# A helical minibinder against Deinococcus thioredoxin

An exposed loop tryptophan, just ahead of the active-site cysteines, marks this site on Deinococcus thioredoxin. Beside it lie a methionine-bearing loop and a helical patch of alanine and leucine.

Target sequence: MNMHRLNDITFAAGVAEGYTLVDFWAPWCAPCRLIGPVLEELAREYQGRISVAKLNVDESAATALRYRAMSLPTLILFKDGEPVRTTVGAQPKRNLKAMLDSELAQDAD

Starting binder, 70 residues: MSEEIKEKIEFIVRTKKFYDKRLEIMKKAGASEEELEEFRIGSYRFAKSLLKVLLKEIKKELEENDDDDD

Nothing here was measured: the structures were predicted, and each mutation's effect was inferred from the computed interface.

The binder began with two helices against the target. On helix 1, E7 formed a salt bridge with target R68, F11 and T15 covered target M70, and Y19 lay against target W28. On helix 2, F46 reached target W28, V57, A64 and M70, while L50 and V53 met target L65. Each design was made from, and compared with, the best so far, called the incumbent. All mutations were in the binder.

## E4G/F18Y/S49V

E4G/F18Y/S49V was expected to make little difference, so the starting design remained the incumbent. Y18 kept the contact with target S71, added L72 and V88, and hydrogen-bonded to the L72 backbone. Positions 4 and 49 stayed peripheral. Binder G42 lost its backbone hydrogen bond to target W28 and V53 lost target A61, perhaps cancelling the gains.

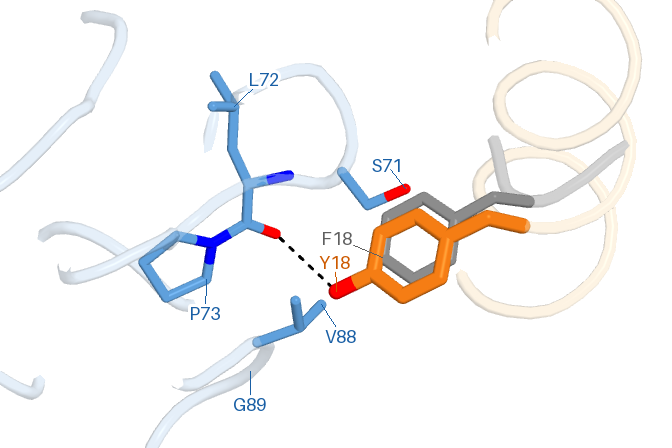
F18Y near target S71, L72 and V88, with the old side chain gray, the new one orange and target residues blue. Only one of the repeated predictions is pictured each time, with dashes for its possible hydrogen bonds; the description keeps to bonds found in a majority of the models.

## R14K/E38R/F46Y

R14K/E38R/F46Y was expected to help greatly and became the incumbent. Y46 kept target W28, V57 and A64, gave up M70, and gained a hydrogen bond to the A69 backbone. A ring tipped with a hydroxyl plausibly suits a greasy pocket edged by exposed backbone, though this design could not isolate its contribution. R38 lay against target W28 as the glutamate had, and K14 only grazed target M70.

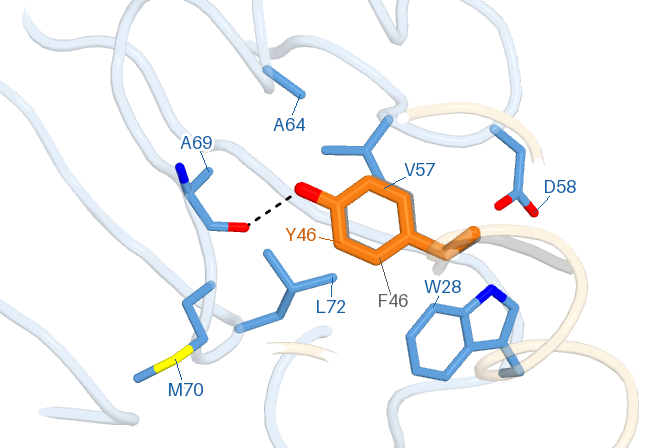
F46Y among target W28, V57, A64, A69 and M70.

## Y19W/V53A

Y19W/V53A was expected to hurt badly and was dropped. Y19 had hydrogen-bonded to the backbone of target M70 and L72; tryptophan kept only the M70 bond, while leaning against W28, S71 and L72. On helix 2, the shorter A53 no longer reached target L65. Either loss could have contributed.

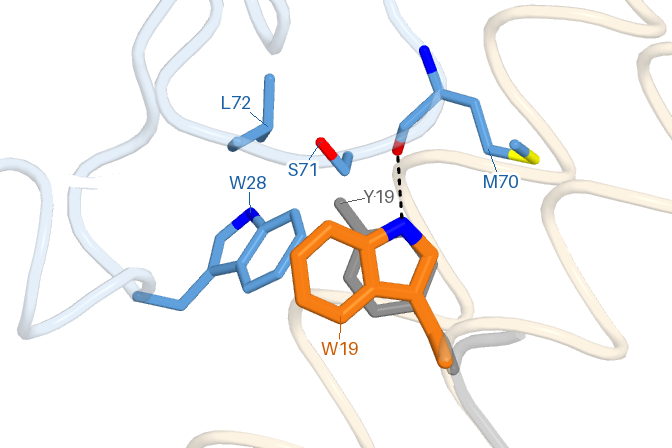
Y19W beside target W28, M70, S71 and L72.

## Y19W/I25G

With Y19W/I25G, the expected harm was again large. W19 touched target W28, M70, S71 and L72 but lacked the L72 hydrogen bond. Position 25 had no lasting target contact in either form, although glycine can destabilize a helix, so the tryptophan could not be blamed alone.

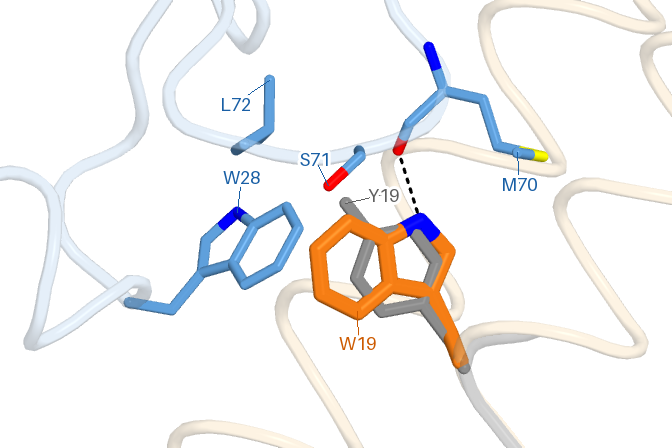
Y19W with target W28 and the M70–L72 loop.

## T15Y/G42W

T15Y/G42W was expected to hurt severely, and the binder could no longer be placed reliably. T15 had rested on target M70, and G42 had skimmed target W28. Large rings at these close approaches may have left too little room.

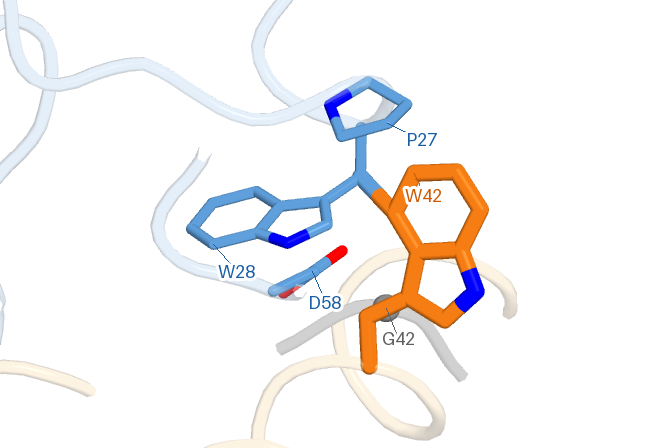
G42W near target P27, W28 and D58.

## F18W/Y19F

F18W/Y19F was also expected to do considerable harm. W18 gained a hydrogen bond to target S71 but lost M70. F19 still met target W28, yet without a hydroxyl it lost both backbone hydrogen bonds, suggesting that position 19 needed a polar group as well as a ring.

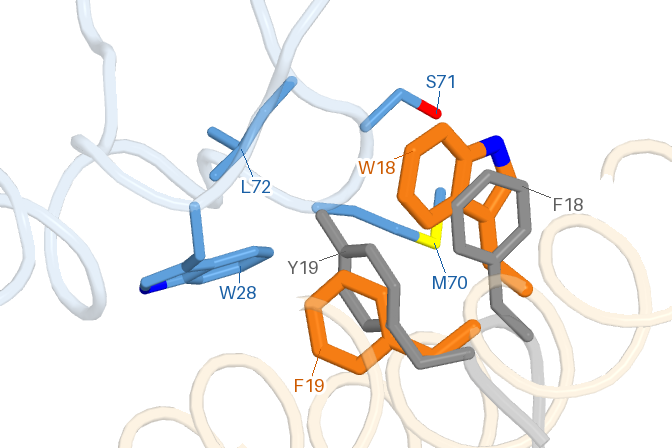
Y19F and F18W beside target W28, M70, S71 and L72.

## F39V/D70N

F39V/D70N was expected to help and was carried forward. The smaller V39 only brushed target W28, where phenylalanine had made firm contact, and binder Y19 lost its side-chain contact with target M70. Binder position 70, in the tail, stayed clear of the target. The contacts did not explain the gain.

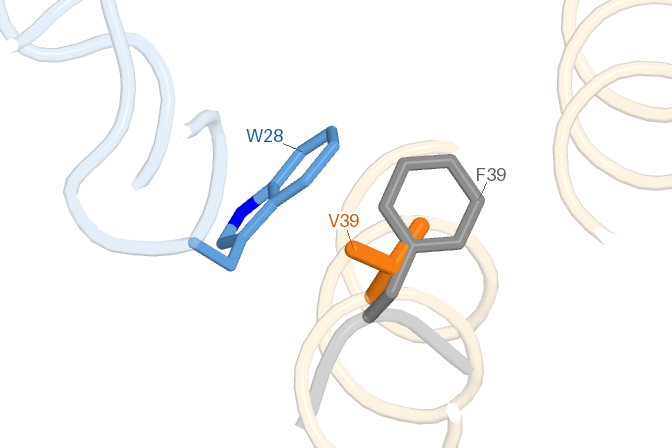
F39V next to target W28.

## K14W/G42M/V53S

For K14W/G42M/V53S, the expectation was heavy harm, with no trustworthy placement on the target. The mutations added bulk near target M70 and W28 and made the valine facing target A61, A62 and L65 polar. Crowding or lost hydrophobic contact could have been responsible.

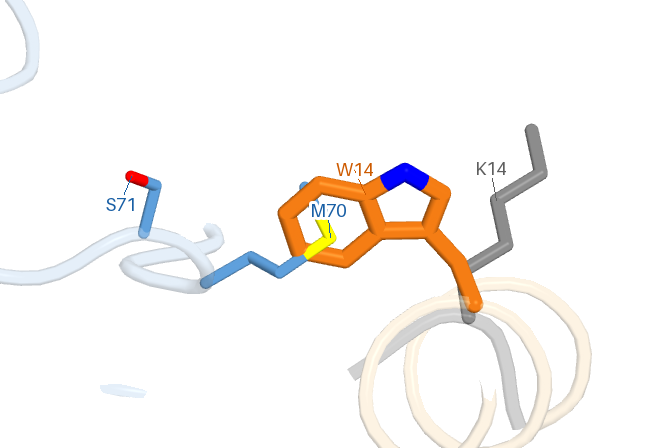
K14W near target M70 and S71, with the variant laid onto the earlier design's pose.

## S43I/S49Y

S43I/S49Y was expected to hurt sharply, and its docking was likewise uncertain. S43 had sat against target W28, and S49 at the fringe of target A61. Valine had been tolerated at 49, but tyrosine there, or a branched residue at 43, may have been too bulky.

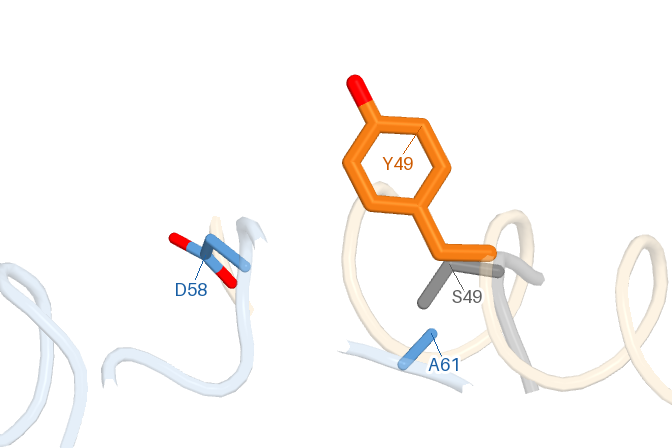
S49Y near target D58 and A61.

## Y46V/L50F

Y46V/L50F was expected to hurt a great deal. V46 retained only target W28, losing V57, A64 and the hydrogen bond to the A69 backbone. F50 kept the leucine's contacts with target A64 and L65 and added A61. The vacated space at 46 seemed the likelier cause.

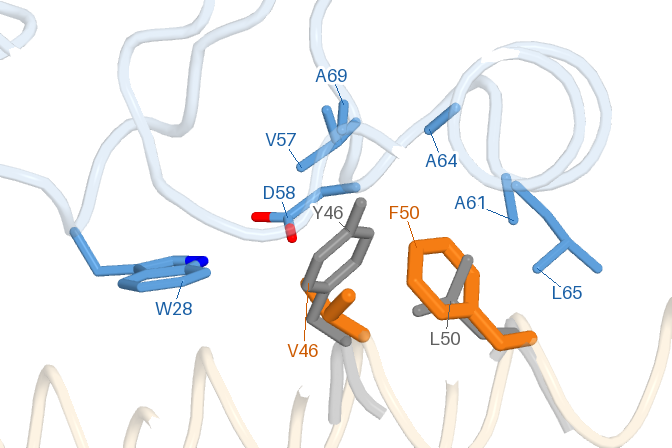
Y46V and L50F facing target W28, V57, A61, A64, L65 and A69.

## E4Y/E57R

E4Y/E57R was expected to hurt, though less drastically. Both glutamates had been marginal, E4 near target R68 and E57 near target L65, and neither replacement held a contact. Binder K8 traded target R68 for a hydrogen bond to the L65 backbone. Removing negative charge near an arginine may have been unfavorable, but the earlier design containing E4G had shown no penalty.

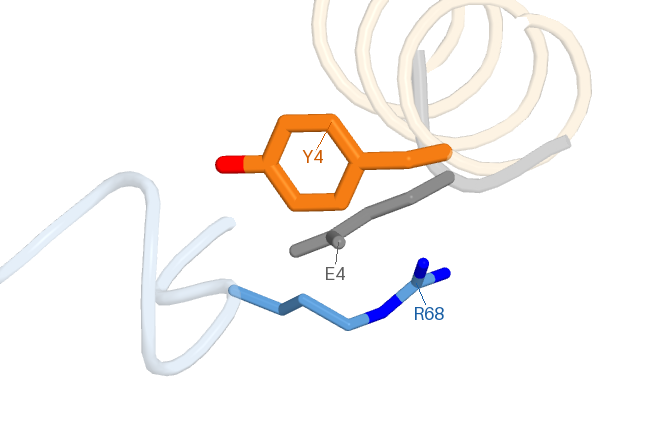
E4Y near target R68.

## E7D/K8E/G42M

E7D/K8E/G42M was expected to be very harmful and yielded no dependable binding mode. It shortened the salt-bridge partner of target R68 and reversed the charge of K8, which had lain along target L65. Every design that enlarged G42 had now lost its placement, pointing to crowding at target W28, although that change was never made alone.

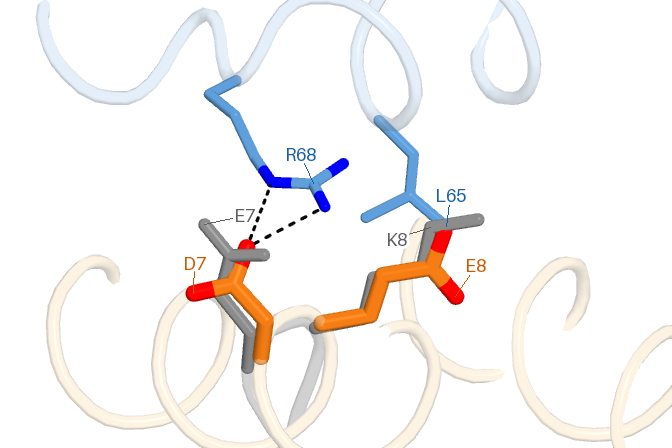
K8E and E7D beside target L65 and R68.

## K14E/D68N

K14E/D68N was expected neither to help nor to hurt, and the incumbent stood. Glutamate at 14 skirted target M70 just as lysine had, and binder position 68 remained out of contact. Charge at 14 appeared to matter little.

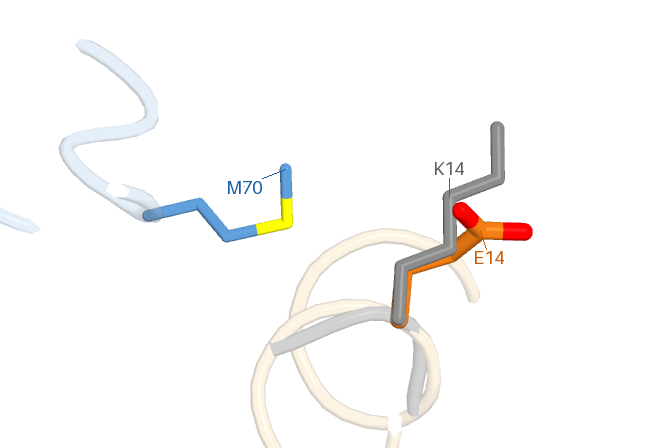
K14E near target M70.

## Y19W/L50F

Y19W/L50F was expected to help and became the new incumbent. W19 kept target W28 and the M70 backbone hydrogen bond, exchanging the L72 bond for side-chain contact with S71 and L72. F50 covered target A64 and L65, as leucine had. Binder Y46 gained target L72, while F11 lost target A69 and I12 lost target L65.

Both mutations had appeared in much poorer designs. Here Y46, V53 and I25 were intact, and V39 had replaced the phenylalanine present in earlier W19 designs. Their earlier partners may have done the damage, or the larger rings may have fitted only in this setting.

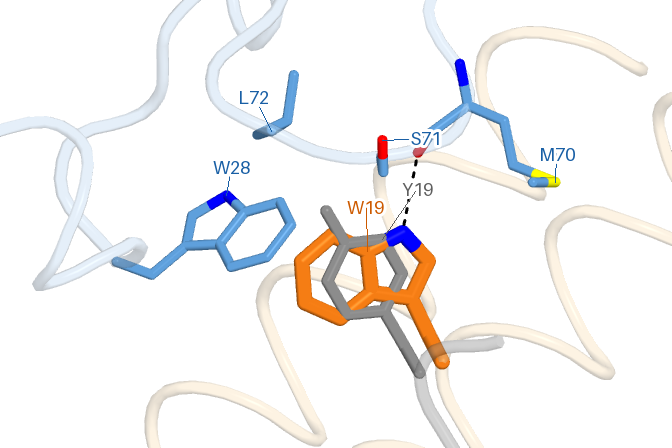
Y19W against target W28, M70, S71 and L72.

## Y46H/S49E

Y46H/S49E was expected to hurt greatly, leaving the binder's position unresolved. Histidine is shorter and more polar than tyrosine, and probably could not both fill the pocket and reach the target A69 backbone. E49 also brought a charge near target A61.

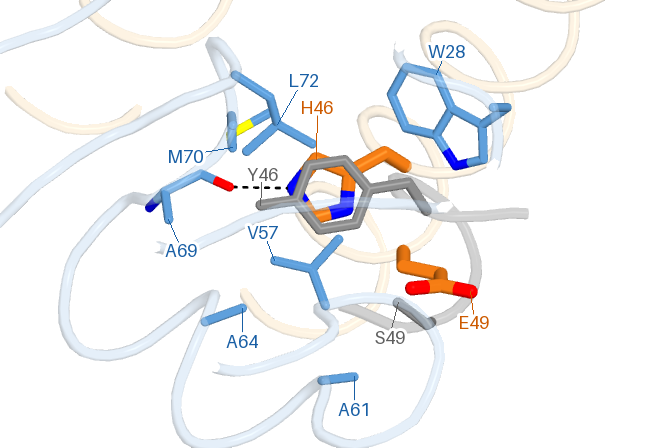
Y46H and S49E near target W28, V57, A61, A64, A69 and L72.

## K8M/V53S

From K8M/V53S, substantial harm was expected. Both new side chains merely grazed target L65, and S53 lost target A61 and A62 as well. Binder F50 picked up A61, but Y46 lost target L72. As with the other designs that shrank V53, thinner hydrophobic cover on the target helix was a plausible cause.

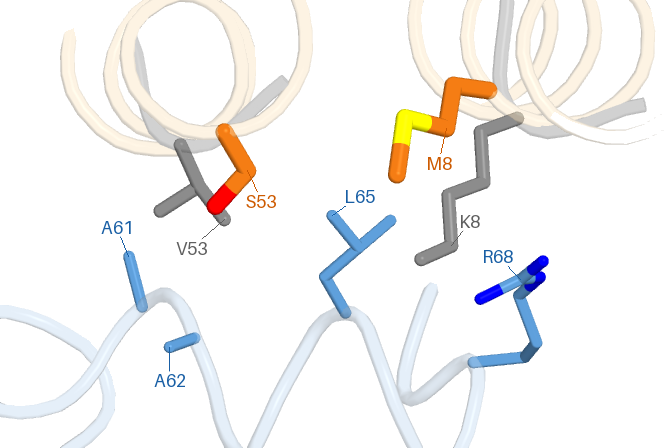
V53S and K8M near target A61, A62, L65 and R68.

## K14N/F50Y

K14N/F50Y was expected to hurt markedly. Y50 kept target A64 and L65 and added hydrogen bonds to the backbone of A64 and A69, while binder Y46 lost A64. N14 stayed peripheral. Since position 14 had tolerated a charge reversal, the new hydroxyl was the stronger suspect, perhaps costly to bury or disruptive to Y46.

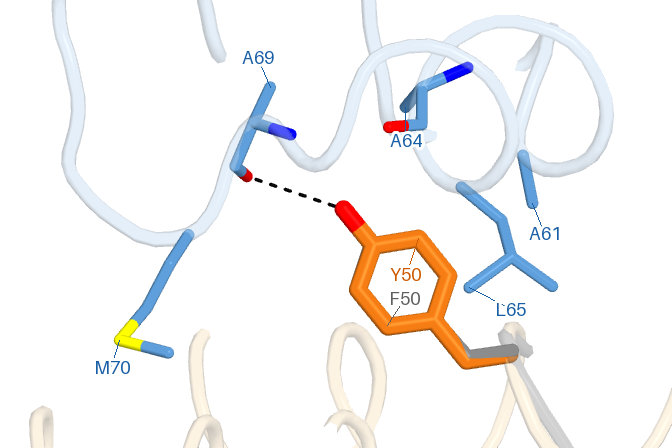
F50Y among target A61, A64, L65, A69 and M70.

## K8W/F11Y

K8W/F11Y was expected to hurt heavily, and no credible pose emerged. K8 had lain against target L65, and F11 between target L65, R68 and M70. A bulky indole and an added hydroxyl may have overfilled this largely nonpolar contact.

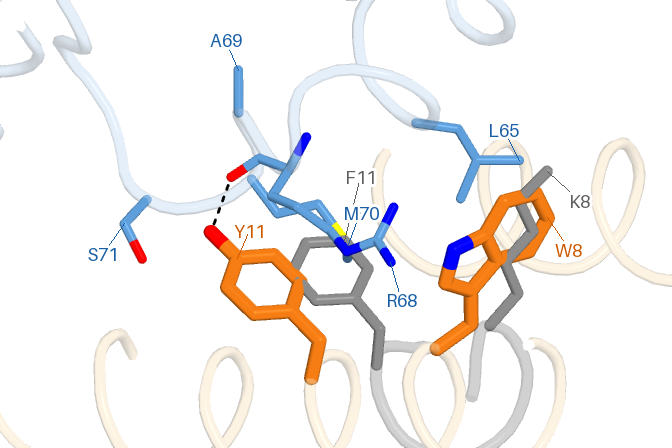
F11Y and K8W near target L65, R68, A69 and M70.

## The final design and the target's preferences

The best design was the Y19W/L50F incumbent, carrying R14K/Y19W/E38R/F39V/F46Y/L50F/D70N in all. Its interface was confidently modelled and predicted to be far better than the starting one.

Final binder: MSEEIKEKIEFIVKTKKFWDKRLEIMKKAGASEEELERVRIGSYRYAKSFLKVLLKEIKKELEENDDDDN

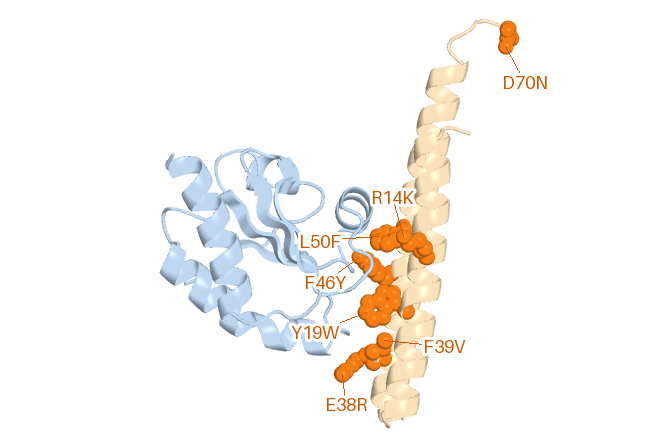
The final complex, with the target pale blue, the binder pale orange and side chains that differ from the start as orange spheres.

The predictions favored aromatic residues with a hydrogen-bond donor on either side of target W28. Binder Y46 filled the space by target V57, A64 and L72 and bonded to the A69 backbone. At binder 19, tyrosine or, in the right setting, tryptophan bonded to the target M70 backbone.

Around target A61, A62, A64, L65 and M70, the favored side chains were mostly nonpolar: binder F11, F18, F50 and V53, supported by T15 and the lysine chain at 8. Binder E7 paired with target R68. Binder R38 lay against target W28, despite the like charge of target R33 nearby.

The predictions argued against enlarging binder G42 or S43, shrinking Y46 or V53, removing the donor at 19, and adding hydroxyls at 11 or 50. Because mutations always came in groups, each of these remained an inference. Extra hydrogen bonds alone did not ensure a better predicted interface.